# Designing a minibinder against a DUF302 domain-containing protein

Target, a DUF302 domain-containing protein: MEYYFNTVLSDTTFEKVVQKTTQALKNEGFGVLTEIDIQNTLRQKLDVHFPNYTILGACNPSFAHKALQVENKIGTMLPCNVIVRKAEDGNIEVAAVNPIASMMGVHNEALMGIAEEVRDKLKRVIEALQENH

Starting binder: DDEDEDEWLRVNLFGGGSLRVNMNAFDPDNEALMRAMFRRAARTAQLGDLSEDELDAEADAIFRAAAEYRARQ

Structure prediction before any mutation:
């Protein structure tokens, strides 16, 4: 089981893909609250050159609420991360977490239905980016 | 009109680095959830270098910056 779903997009820019990813997430009910610029972070903390790489913190409030009601420590797994990065060939990759894989250690059956719905939505986000490209 | 793009606020972290907050997703009335998400984002943006107290301070600073930005709009 892979811990992510991904697509690689050609003939586009990093910035356009971040915008399209944010919109695709919205269309599936995820608010993107945060963006972490990893390229800048690595430059500042380690003086390392790194390609464009950002982490989007995506949250579906309804599913987050349901998850917290059945597992009060699940906040350590929130939000769902989706990354956008520039590959060495210049193509742009988007990868979204597979929550089934990330929750393997949680062992709470009440969460599995929620995790499956979130997984299906994130998989659709990735599929939409590829299909609408 | 910016109907195709969200409005982002850049917040510099006092531990170094920065992150952006999506003002279209920011909900000041859900302070506990916003602070929890900012805390986790700060932990990631700092590559794990912050103590628990420093993470709380970063989350508070991010929340206050977003709330102040919203109030000026």
């Amino acid at each position: 089981m892979e811990y992510y779903f991904n697509t690689v997009l050609s003939d586009t820019t990093f910035e356009k893909v971040v915008q399209k990813t944010t919109q695709a997430l919205k269309n599936e009910g995820f608010g993107v609250l945060t963006e972490i610029d990893i390229q800048n972070t690595l430059r500042q903390k380690l003086d390392v050159h790194f390609p464009n790489y950002t982490i989007l913190g995506a949250c579906n409030p309804s599913f987050a609420h349901k998850a917290l009601q059945v597992e009060n420590k699940i906040g350590t797994m929130l939000p769902c991360n989706v990354i956008v990065r520039k590959a060495e060939d210049g193509n742009i990759e988007v990868a979204a977490v597979n929550p089934i894989a990330s929750m393997m250690g949680v062992h709470n059956e009440a969460l599995m239905g929620i995790a499956e719905e979130v997984r299906d939505k994130l998989k659709r986000v990735i599929e939409a980016l590829q299909e609408n490209h | 009109d910016d109907e195709d793009e969200d409005e982002w606020l850049r917040v510099n972290l006092f531990g170094g680095g920065s992150l952006r907050v999506n003002m279209n997703a920011f909900d000041p009335d859900n302070e506990a959830l916003m602070r929890a998400m900012f805390r986790r984002a700060a932990r990631t943006a700092q590559l794990g270098d912050l103590s628990e107290d420093e993470l709380d301070a970063e989350a508070d600073a991010i929340f206050r910056a977003a709330a102040e930005y919203r109030a000026r709009q």

All structures here are computed, so read every effect on binding as a prediction, not a measurement.

## The target strand around L33

Round 1 tests F38->M, which is expected to leave affinity about the same. In the parent, meaning the best design so far, F38 projects from the binder's helix onto target L33 and T34. Methionine makes no steady contact, so the ring's packing appears dispensable. The parent keeps F38.

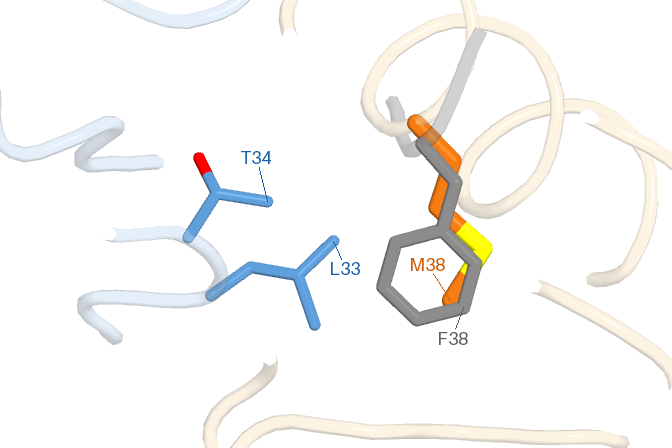
F38->M beside target L33 and T34, with the old side chain gray, the new one orange and target residues blue. Throughout, dashed lines are the polar contacts of just the one model drawn; the text counts only contacts that most of the models share.

In round 2, A25->V is expected to enhance affinity. Alanine in this binder loop reaches only target L33, whereas valine covers G31, V32 and L33, although binder N22 stops packing against V32. A small branched side chain probably fills this nonpolar patch better. V25 enters the parent.

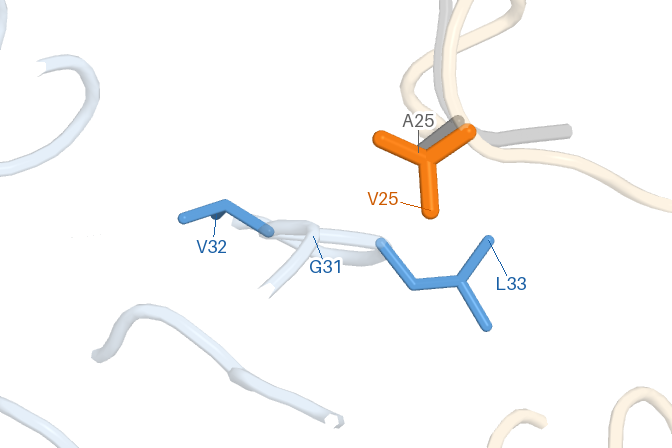
A25->V with target G31, V32 and L33.

Round 3 makes N22->W, and a large reduction in affinity is expected. N22, on the binder's second strand, pairs backbone to backbone with target L33 and also hydrogen-bonds to the backbone of V32. Tryptophan keeps the pairing, packs on both residues and hydrogen-bonds to target E35, but loses the V32 bond. Binder W8 also comes away from target T34 and E35, suggesting that the change disturbs neighboring packing. N22 stays.

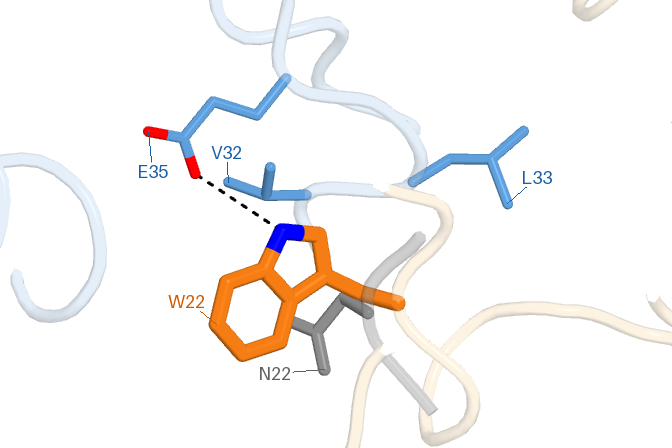
N22->W with target V32, L33 and E35.

## The binder's N-terminal loop

E3->K, in round 4, is expected to have little effect on affinity. Neither residue makes steady contact with the target, which plausibly explains why reversing the charge matters so little. The mutation is not kept.

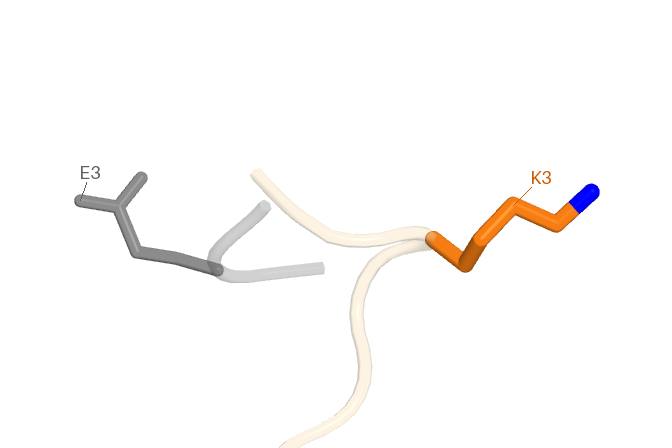
E3->K, with the old binder overlaid on the new pose and no target residue near enough to draw.

## Along the target strand and out to K45

Round 5 combines V21->A/A41->N, which is expected to reduce affinity sharply. Binder strand position 21 only grazes target L33 before and after. In the binder's helix, A41 packs on target T34; asparagine adds a hydrogen bond to it and reaches I36. Binder S18 gains contacts, while R20 stops packing on target E35. These contacts do not readily explain the drop. The smaller residue at 21 might weaken the binder's own core, but neither mutation is tested alone. Both are discarded.

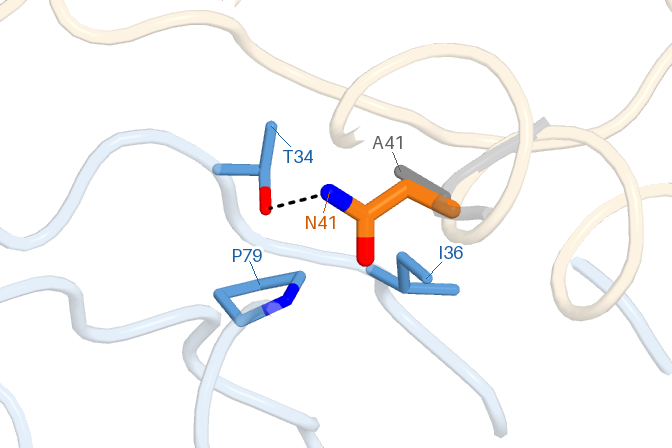
A41->N with target T34, I36 and P79.

For round 6, N22->V/Q46->E, expected affinity is much reduced. Valine retains the pairing with target L33 and packs on V32, but its side chain cannot hydrogen-bond. In the binder's helix, Q46 trades hydrogen bonds to target K45 for a glutamate salt bridge. As in round 3, the V32 hydrogen bond and the packing of binder W8 both disappear. That repetition points toward position 22, without clearing E46. The parent stands.

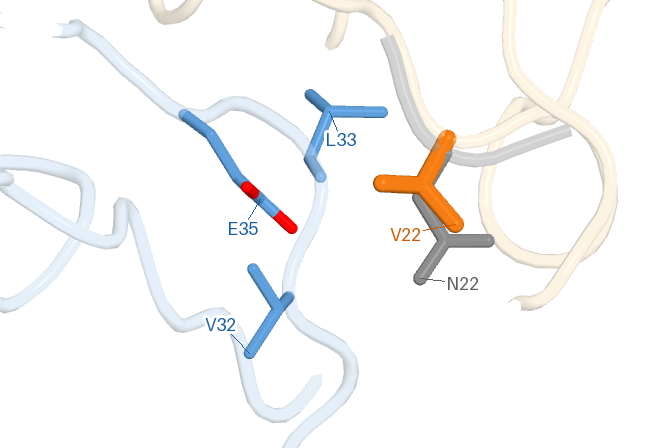
N22->V with target V32, L33 and E35.

Round 7 brings V25->F/Q46->N, with a steep reduction in affinity expected. Phenylalanine touches target G31 but gives up valine's contacts with V32 and L33, perhaps because the ring is too large to settle there. The shorter N46 loses glutamine's hydrogen bonds and hardly reaches target K45, which gains a salt bridge to binder D49. Either mutation could contribute, and the pair is dropped.

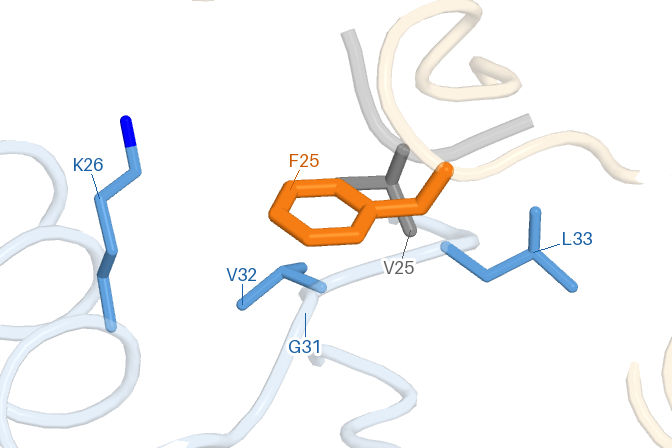
V25->F with target K26, G31, V32 and L33.

Q46->Y, tested alone in round 8, is expected to reduce affinity. The binder's backbone still hydrogen-bonds to target K45, but the side-chain bond goes and the ring finds no replacement packing. An aromatic group may be a poor match for this spot beside a lysine, though the contacts leave the cause uncertain. Q46 remains.

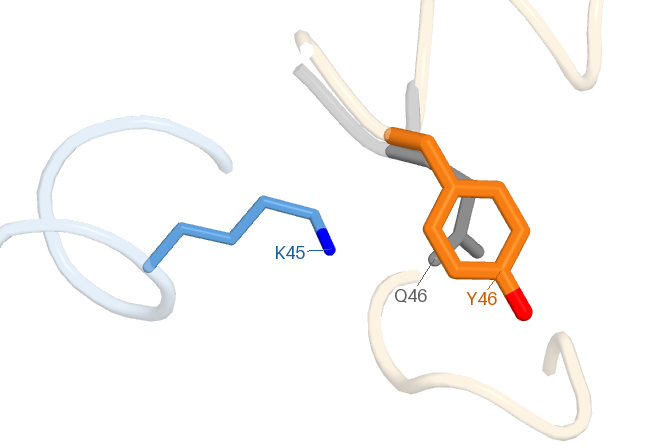
Q46->Y with target K45.

In round 9, D6->L/R20->Q is expected to reduce affinity greatly. Binder loop residue D6 only brushes target T22 in this parent, and leucine has no steady partner. On the binder's second strand, R20 packs against target E35 and forms a salt bridge with it. Glutamine preserves the backbone pairing and offers a hydrogen bond, but loses the charge and packing. Binder R40 and L47 also lose contacts, with target P79 and L42 respectively. The missing salt bridge is a likely contributor, though it is not isolated. Neither mutation is retained.

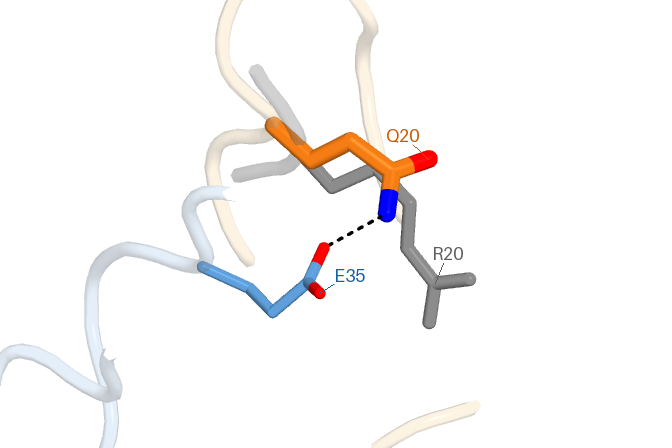
R20->Q with target E35.

## The nonpolar surface and the loop at P79

Round 10 tries M37->L, for which essentially unchanged affinity is expected. From the binder's helix, methionine rests on target L33, C59 and P79. Leucine keeps these and adds L78, but binder L33 leaves target A64, and binder R40 loses hydrogen bonds to the backbone of target M77 and P79. The gains and losses may offset each other, with either hydrophobic side chain able to fill the site. The parent keeps M37.

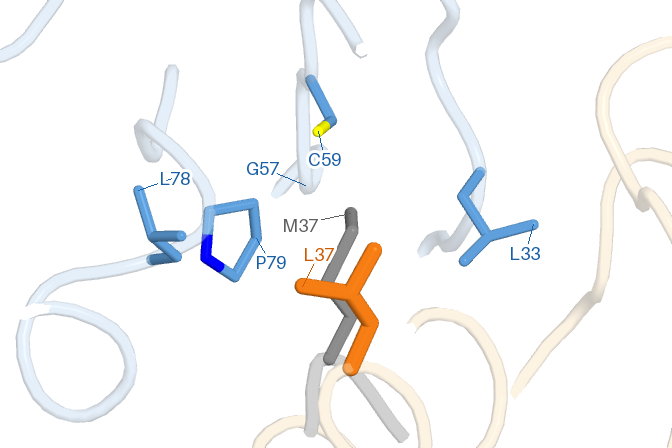
M37->L with target L33, G57, C59, L78 and P79.

With E3->Q/L19->Y in round 11, a severe reduction in affinity is expected. Binder position 3 again has no steady contact. L19, on the binder's second strand, skims target E35 and I36, while tyrosine packs on T34 and I36. Binder S18 and A41 gain contacts, but R20 loses its packing on target E35. Since position 3 tolerated lysine, tyrosine is the likelier cause, possibly through crowding, although the added contacts do not themselves explain the result. The pair is set aside.

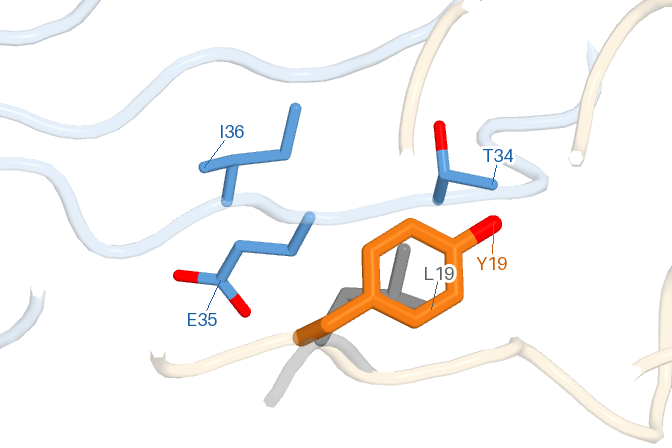
L19->Y with target T34, E35 and I36.

Round 12 introduces R40->N, which is expected to enhance affinity. Arginine extends from the binder's helix to hydrogen-bond with the backbone of target M77, L78 and P79, packing on M77 and L78. Asparagine instead bonds to the backbone of G75, T76 and L78 and packs on T76, while binder M37 gains contact with L78. A short amide can both donate and accept hydrogen bonds and has less flexibility to lose, which may suit this junction of helix and loop. N40 is carried forward.

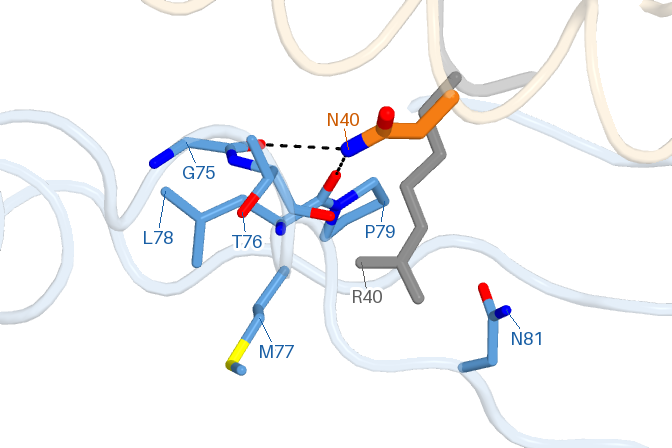
R40->N with target G75, T76, M77, L78, P79 and N81.

A reduction in affinity is expected from round 13, M37->G. Methionine now packs on target L33, C59, L78 and P79, a surface glycine scarcely touches. Binder L33 picks up target C59, apparently without making up the loss. Together with the tolerated leucine, this suggests that position 37 needs hydrophobic bulk; glycine may also destabilize the helix. M37 stays.

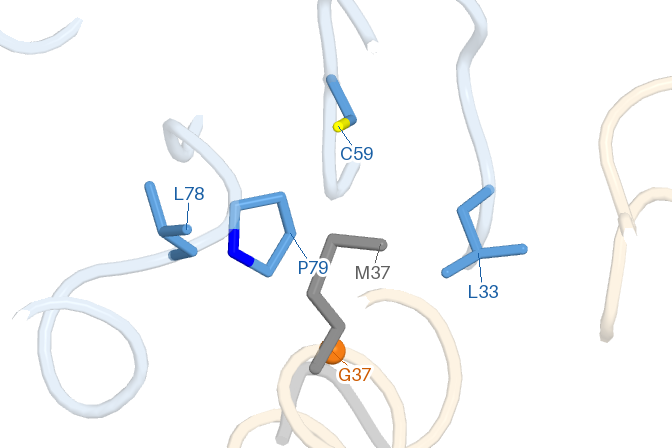
M37->G with target L33, C59, L78 and P79.

## Between the target's P79 loop and K45 helix

In round 14, N40->F/A45->E is expected to reduce affinity substantially. Phenylalanine packs on target P79 and N81 but forfeits asparagine's hydrogen bonds to the target backbone. Further along the binder's helix, A45 packs on target I36, whereas glutamate packs on and hydrogen-bonds to T41. Binder G15 loses its bond to target K45, and binder M37 leaves L78 while binder L33 gains C59. Lost polar bonding and a charge placed near isoleucine are both plausible costs, and this round cannot separate them. The parent is unchanged.

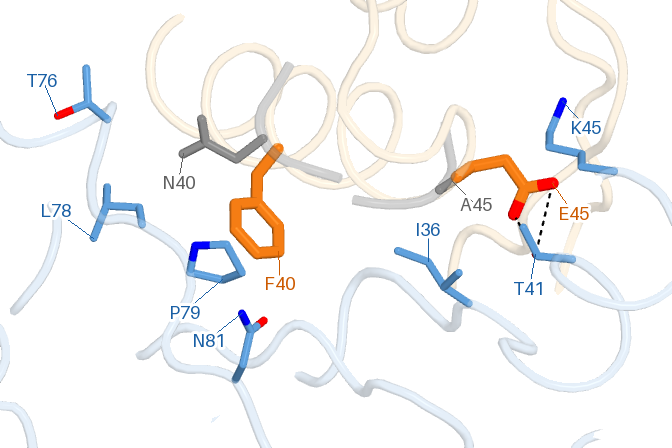
N40->F/A45->E with target I36, T41, K45, T76, L78, P79 and N81.

Round 15, Q46->R, is expected to make no real difference to affinity. The hydrogen bond to target K45 gives way to two positive charges close together. This looks unfavorable, so the result suggests that the bond is not essential and that the flexible side chains can accommodate each other. It also means a lost bond alone is unlikely to explain the tyrosine result. Arginine is not adopted.

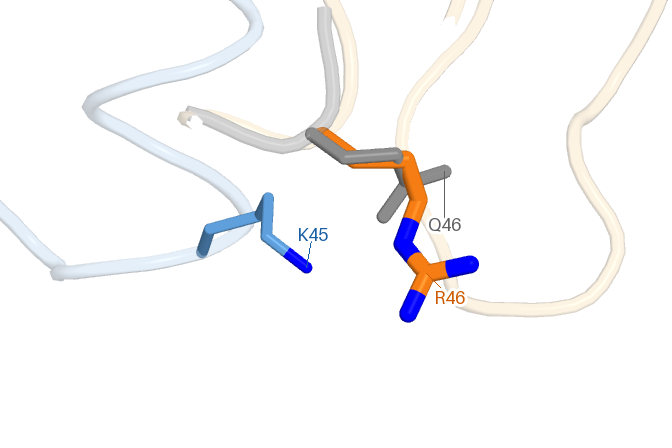
Q46->R with target K45.

Round 16 pairs A41->Q/Q46->N, and enhanced affinity is expected. Where alanine only packs on target T34, glutamine hydrogen-bonds to T34 and N81 and packs on T34, I36 and P79. N46 loses the hydrogen bond to target K45 and makes only slight contact. The new contacts suggest that Q41 drives the gain, reaching N81 as the shorter asparagine of round 5 did not, but neither mutation is isolated. Both are kept.

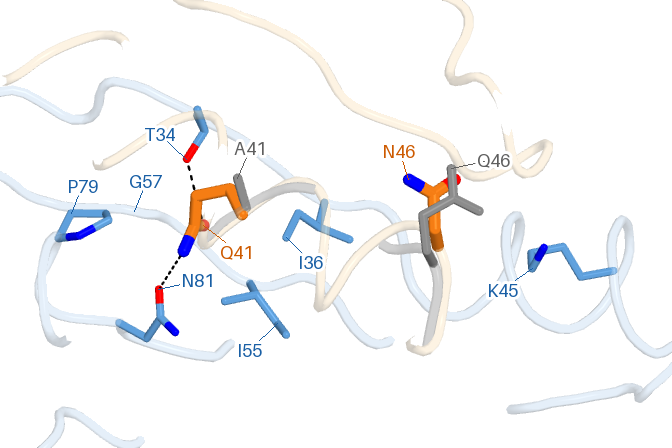
A41->Q/Q46->N with target T34, I36, K45, I55, G57, P79 and N81.

## The whole interface

The best design carries A25->V/R40->N/A41->Q/Q46->N. It is expected to have much higher affinity than the starting binder, and its interface is modeled with confidence.

Final binder: DDEDEDEWLRVNLFGGGSLRVNMNVFDPDNEALMRAMFRNQARTANLGDLSEDELDAEADAIFRAAAEYRARQ

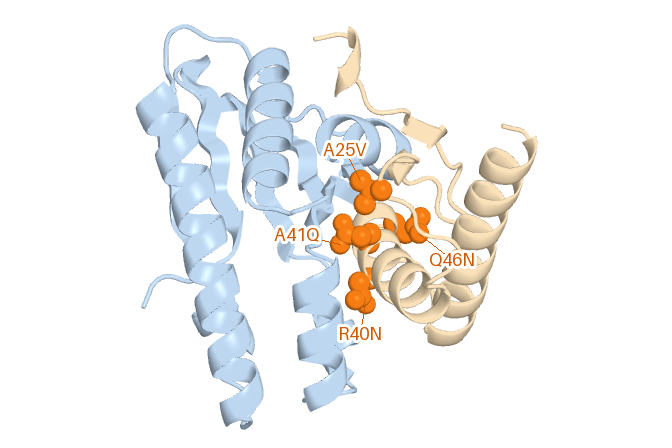
The final complex, with the target pale blue, the binder pale orange and side chains that differ from the start as orange spheres.

The predictions favor a binder strand that pairs with the target's backbone at L33, E35 and D37. Along it, keep asparagine at binder position 22 to bond with target V32, and arginine at 20 to meet target E35, with binder W8 packing alongside. Just beyond the strand, valine at 25 suits the target's G31 to L33 patch.

On the binder's helix, the predictions favor methionine or leucine at 37 and a short amide at 40 facing the target backbone around G75 to L78. Glutamine at 41, tested only together with N46, spans target T34 and N81. Binder T44, A45 and L47 cover target I36 and the adjoining helix, and D49 pairs with target K45, though these contacts are not tested individually. Binder position 3 tolerates lysine, 38 methionine and 46 arginine.

The predictions argue against tryptophan at binder position 22, glycine at 37 and tyrosine at 46. Less certainly, because the mutations came in pairs, they disfavor aromatic rings at 19, 25 and 40, alanine at 21, valine at 22, glutamate at 45 and loss of the positive charge at 20.